# A helical minibinder against a Gemmata TIGR03067 domain protein

The target, a TIGR03067 domain-containing protein from Gemmata: MFSAVLVASLFAPAADLNEAARKELKALEGDWVLVSTVISGTERDLPEDEQITVSVTGTKFTFGKFGDGEVTALDPSTSPKIVDFKMLRKPESGVTNEAIFKVEKDALTVVVYLGEGSRRPANFDAATEKESQTAKFVLKRVKK

The starting design, a 68-residue minibinder: MDEELENFADFFLLYFSILVKKKDFPILKRRVMKAVTKELEENGTIYASKVVSIIKKEIEKIKAASAQ

The two are predicted to dock like this:
């Protein structure tokens, strides 16, 4: 009995992400369209002919034609919720981006520090200042 | 420079392109890509905030040159 319990634990899926983090990440899967962006105090939408789809599959995501990344940590138990990701292509390969996020119905909001070093945004208004080195992305889920 | 660096910078270039005249965008992109490439070569990496800073600086130069 004791050995069977230990063996079962050794063969369990990797539990380095807790179950809540895995569930949250699974709920993010699919296609999203970027609808609003603030970068260091400048707010705009992209032109319609440059629509950006963000596609999430497992831990990986694409950012239109501009890049792709991977979620490296997610904690949905904090307020705001925490997500870390790395871009997978040069020049940012290996740089961890520390972010906060929220999901409200079909809207995903991410605020991320774009600068050097570790500086997770404290709130969803952090990108409003021109010298913040922070971006806010608002995405809407693509419904079928 | 390589395609990956251009793709990375292109998001920000397109994002800030509304701040320059259409005829000036190719000039902006050329100057920004030169500066971004130099920064990457000197430091081994470049942060998105640095790309944004470079773009804003080059936009100001273009606006100053156009102010007569």

The target offers a hydrophobic patch built from strand residues L34, I39, I52, F63, F66 and F137, with loops around R89–E92 and L114–E116 nearby. The binder lays helix 1 across the patch, while helix 2, helix 3 and their connecting loop meet the target's loops. All structures and outcomes here are computed, and none is measured. Each variant is compared with the incumbent, the best design so far.

## The first half of helix 1

F8N, in helix 1, leaves predicted affinity about the same. The phenylalanine rests on target P91 and E92, whereas the asparagine gives up P91, hydrogen-bonds to E92 and makes a backbone hydrogen bond with target F66. Polar contacts seem able to stand in for the ring, and the starting design remains the incumbent.

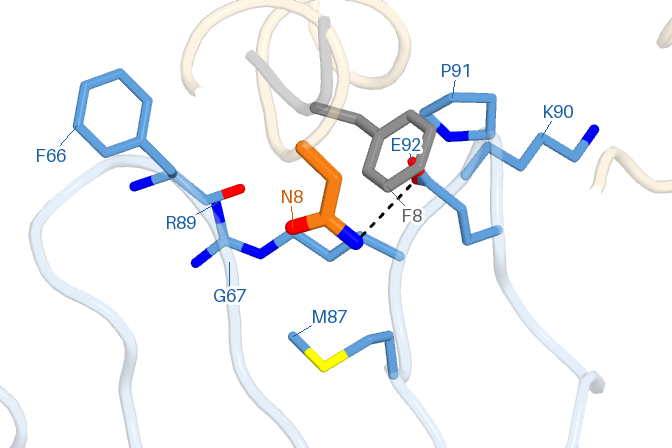
F8N near target F66, P91 and E92, with the old side chain gray, the new one orange and target residues blue. Each close-up shows one of several predicted models, with close polar atoms joined by dashes; a bond that most other predictions lack is treated as absent in the text.

E4Q, one turn earlier, also ranks level. Both side chains lie against target R89, so the negative charge appears dispensable in this design.

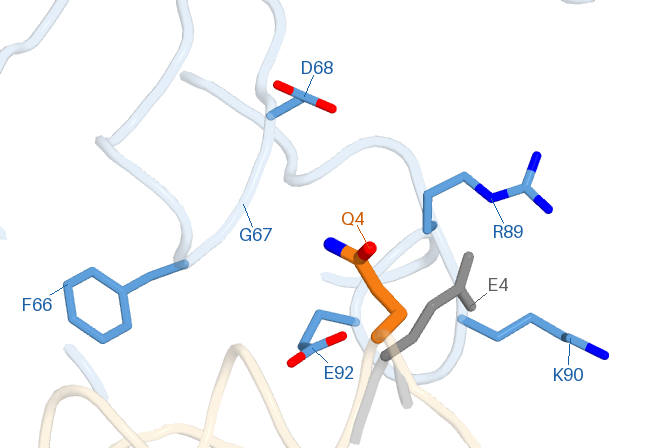
E4Q near target R89 and K90.

With F11E, computed binding goes down sharply. The helix 1 phenylalanine sits in the heart of the patch, against target L34, I39, I52, F63, F66 and F137. The variant cannot be placed reliably, but burying a carboxylate among these side chains would plausibly be very costly.

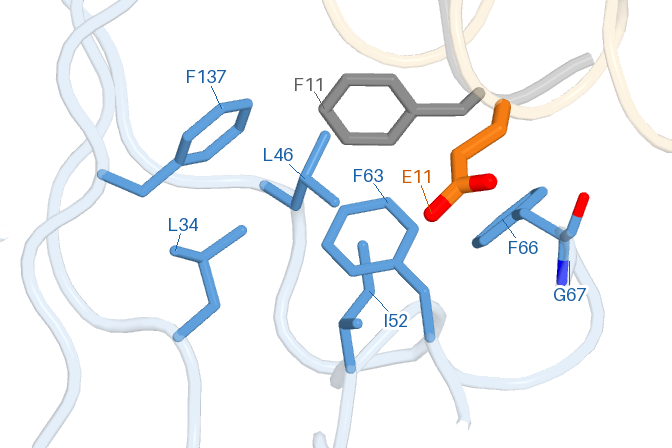
F11E laid onto the earlier design's pose, with target L34, I52, F63, F66 and F137.

N7W, on the same helix, makes no appreciable difference to predicted affinity. Tryptophan keeps the asparagine's contact with target F66 and also reaches R89, so there is room for bulk here but no evident reward.

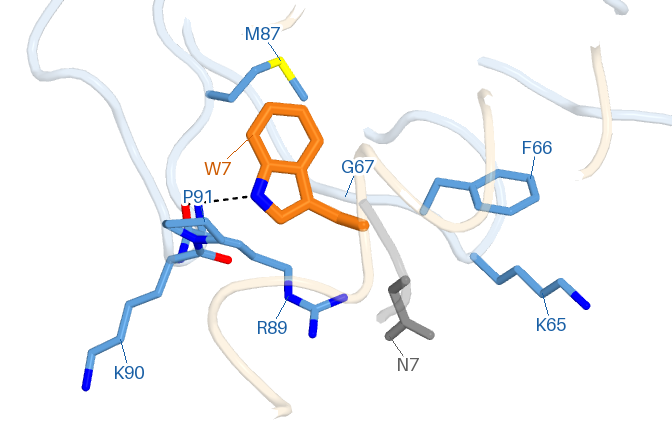
N7W near target F66 and R89.

## The hydrophobic patch and its flanks

Y47D, in the loop before helix 3, is expected to hurt. The tyrosine covers target V95, G115 and E116, while the variant's binding mode is uncertain. Aspartate presumably loses that packing and brings a negative charge close to E116.

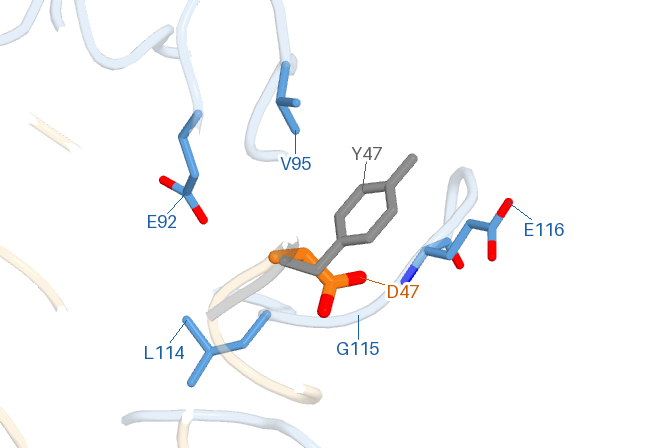
Y47D laid onto the earlier design's pose, with target V95, G115 and E116.

F11Y ranks lower, though less drastically than F11E, and again no dependable pose emerges. Only a hydroxyl is added, which suggests that the pocket around target F63 and F137 has little room for it or no partner to offer it.

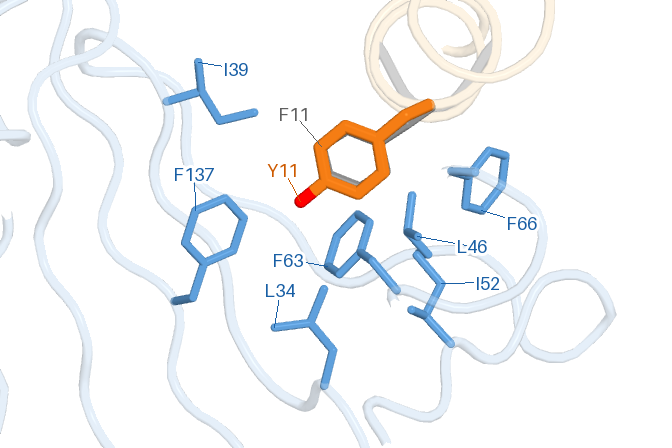
F11Y laid onto the earlier design's pose, with target L34, I52, F63, F66 and F137.

K56I, in helix 3, leaves computed binding essentially unchanged. Lysine hydrogen-bonds to the backbone of target S40, and isoleucine makes no lasting contact. That bond probably contributes little.

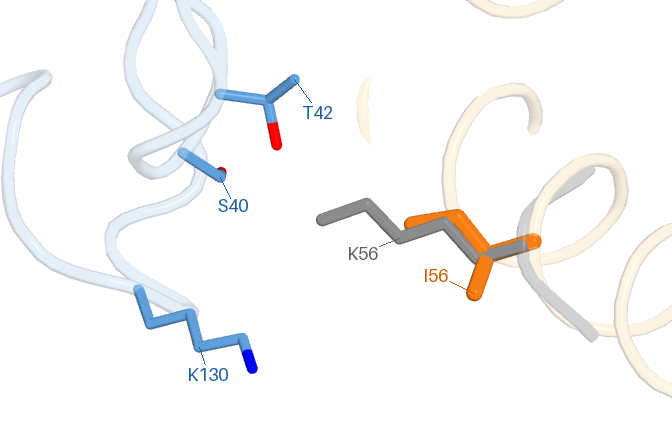
K56I near target S40, T42 and K130.

Predicted affinity is higher with S17H, late in helix 1, and this variant becomes the incumbent. Serine only grazes target R44, and histidine only grazes R44 and E50, so direct contacts hardly explain the gain. The helix does seem to resettle. Binder N7 gains a hydrogen bond to the target's K65 backbone, and binder L14 and Y15 pick up target I52 and L34, respectively. Meanwhile, binder F11 and F12 leave target I39, and L14 leaves F66.

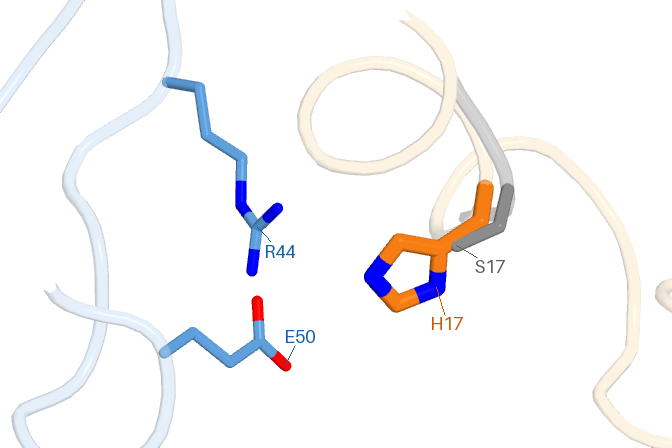
S17H near target R44 and E50.

## Around the target's P91 loop

L40Y, in helix 2, ranks much higher and is carried forward with S17H. Leucine touches only target P91, but tyrosine spans both K90 and P91, and binder D2 gains a salt bridge to K90. An aromatic ring suits the flat face of a proline and the aliphatic stem of a lysine, which may account for the gain.

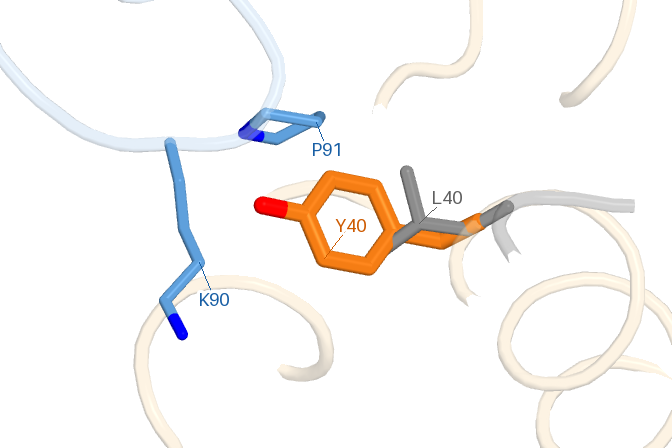
L40Y beside target K90 and P91.

L5P, near the start of helix 1, is expected to hurt badly. The leucine's packing against target P91 disappears, binder E4 comes away from target K90, and binder N7 loses its bond to the K65 backbone. Proline lacks an amide hydrogen and may distort this turn, so the cost could extend beyond the missing side chain.

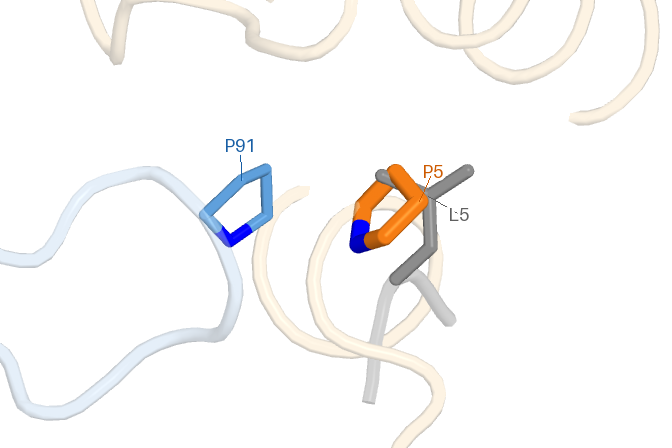
L5P beside target P91.

## The strand face and the polar rim

Computed binding goes down with F16Y, in helix 1. Phenylalanine lies against target I39 and T42. Tyrosine keeps T42 but trades the I39 packing for a hydrogen bond to its backbone. Binder Y15 also loses target L34, and H17 loses a hydrogen bond it makes to target E50 in the incumbent. Despite some new contacts nearby, the hydroxyl seems to shift the helix unfavorably.

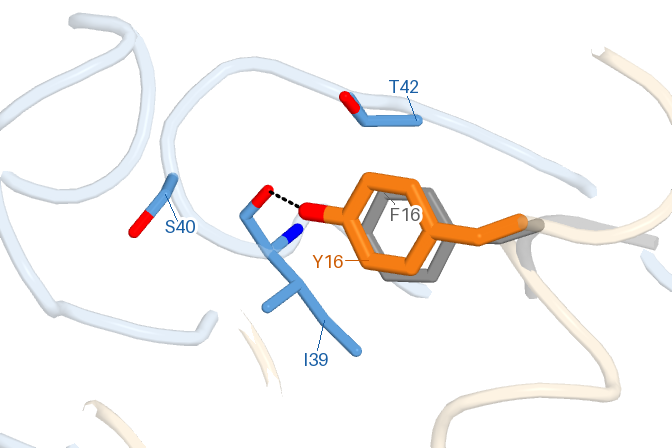
F16Y near target I39, S40 and T42.

Next door, Y15W gives lower predicted affinity. Tryptophan retains the tyrosine's contacts with target L34, T37, I39 and L46 and adds R44, but binder H17 again loses its bond to E50. The larger ring may prop the helix out of its preferred position.

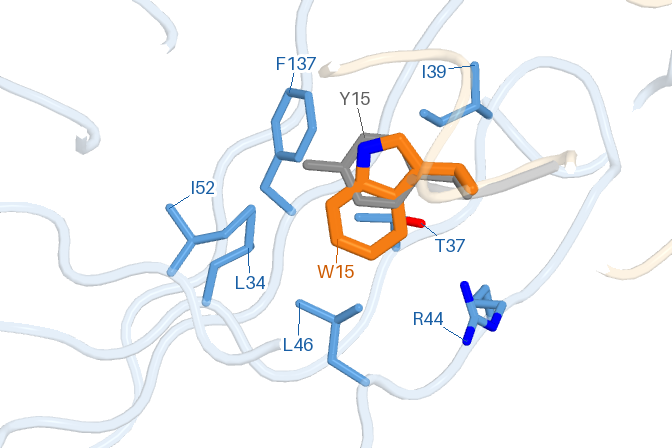
Y15W among target L34, T37, I39, R44 and L46.

E4K ranks far lower. In the incumbent, this helix 1 glutamate lies against target R89 and K90 and hydrogen-bonds to the K90 backbone. Lysine keeps only the R89 contact, and both the binder D2 salt bridge and the H17 hydrogen bond are lost. Since neutral glutamine was tolerated earlier, the likely problem is a positive charge beside two basic residues.

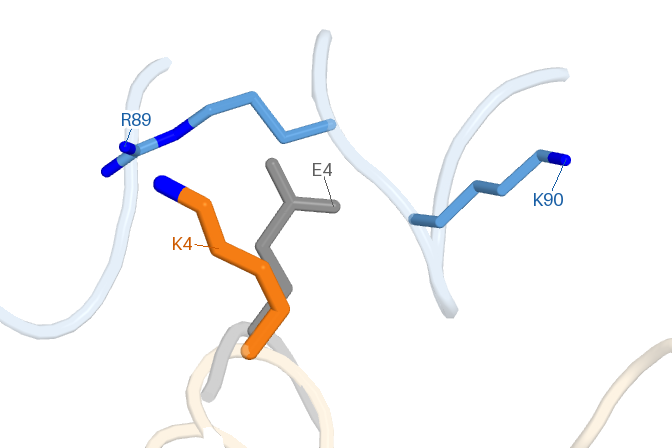
E4K beside target R89 and K90.

K56R, in helix 3, is expected neither to help nor to hurt. Arginine keeps the bond to the target's S40 backbone and adds hydrogen bonds to T42 and the I39 backbone, but it approaches the like-charged K130. These effects may cancel, although the similar result with isoleucine suggests that the position simply matters little.

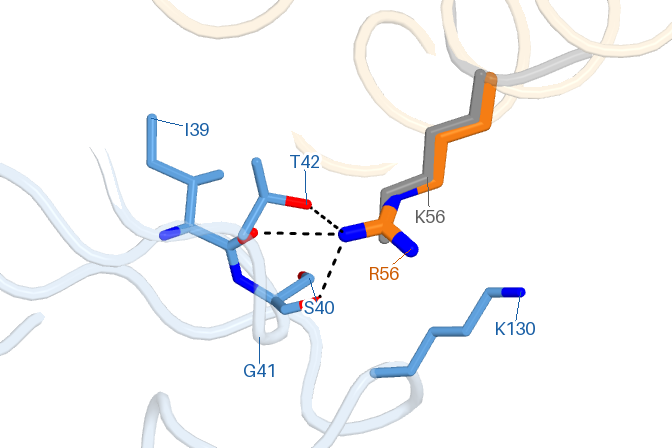
K56R near target I39, S40, T42 and K130.

With Y15F, computed binding goes up, and the substitution joins the incumbent. The ring still meets target L34, T37, I39 and L46 and now also reaches F137, while binder F11 regains target L34. Without its hydroxyl it apparently settles further into the patch. Together with Y15W, this points to a preference for a compact, nonpolar ring.

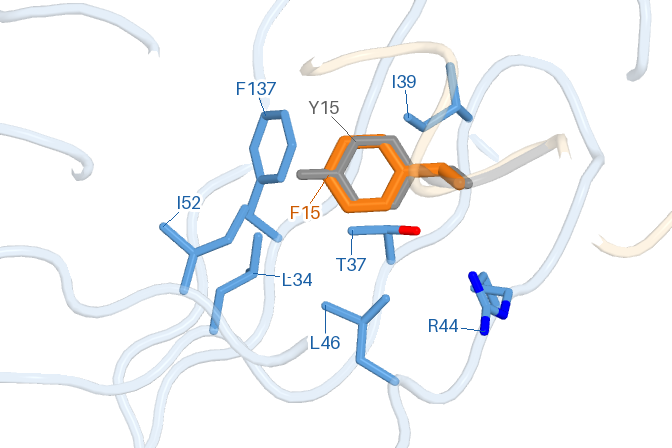
Y15F among target L34, T37, I39, L46 and F137.

A48S, at the start of helix 3, ranks about the same. Serine preserves the alanine's contact with target L114 and hydrogen-bonds to E92 through both side chain and backbone. Such bonds may only replace those otherwise made with water, and alanine stays.

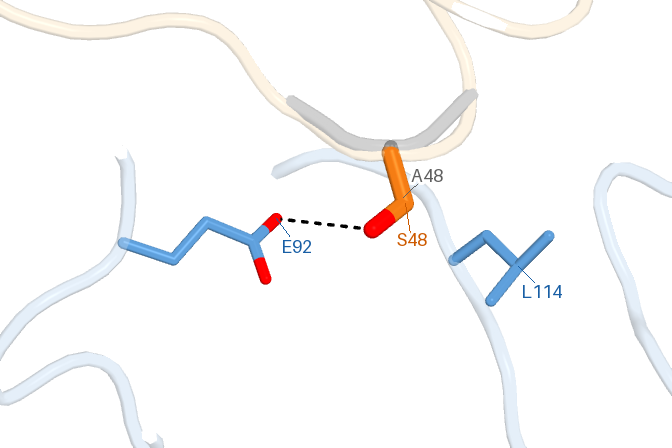
A48S near target E92 and L114.

E4D leaves predicted affinity about where it was and is not kept. Aspartate still lies against target R89 and K90, but it lacks the glutamate's salt bridge to R89 and hydrogen bond to the K90 backbone. Neither interaction appears essential.

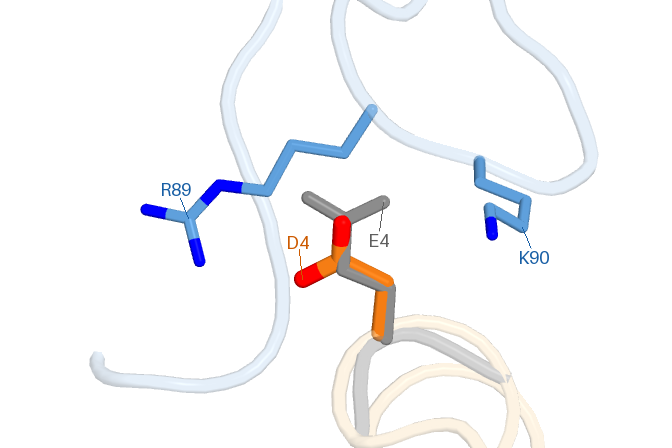
E4D beside target R89 and K90.

## The interface as a whole

The best design carries Y15F+S17H+L40Y. It ranks far above the starting design, and its interface is predicted with confidence.

Its sequence: MDEELENFADFFLLFFHILVKKKDFPILKRRVMKAVTKEYEENGTIYASKVVSIIKKEIEKIKAASAQ

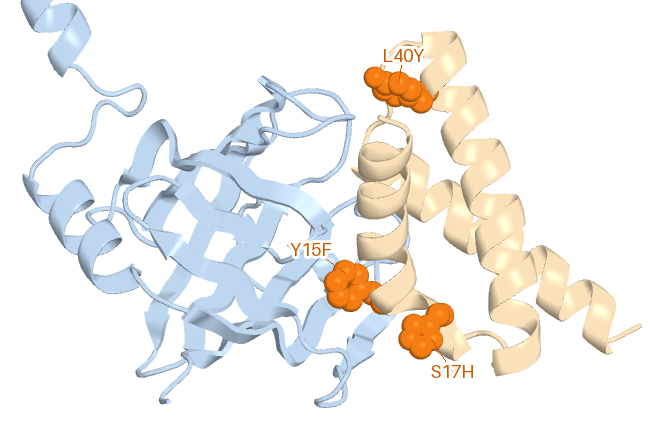
The final complex, with the target pale blue, the binder pale orange and the side chains that differ from the start as orange spheres.

The predictions favor phenylalanine at binder positions 11, 15 and 16, laid across the target's hydrophobic strand face. Tyrosine does less well at all three, and glutamate at 11 and tryptophan at 15 are also to be avoided. Histidine is preferred to serine at 17, near target E50, though the reason is uncertain.

At the target's K90–P91 loop, the predictions favor tyrosine at binder position 40 and leucine rather than proline at 5. Binder position 4 tolerates an acid or a neutral amide, but lysine should be kept away from target R89 and K90. Beside target G115 and E116, binder position 47 does better with tyrosine than with aspartate. Binder positions 7, 8, 48 and 56 accept the substitutions tried, and extra contacts there bring no gain in predicted affinity.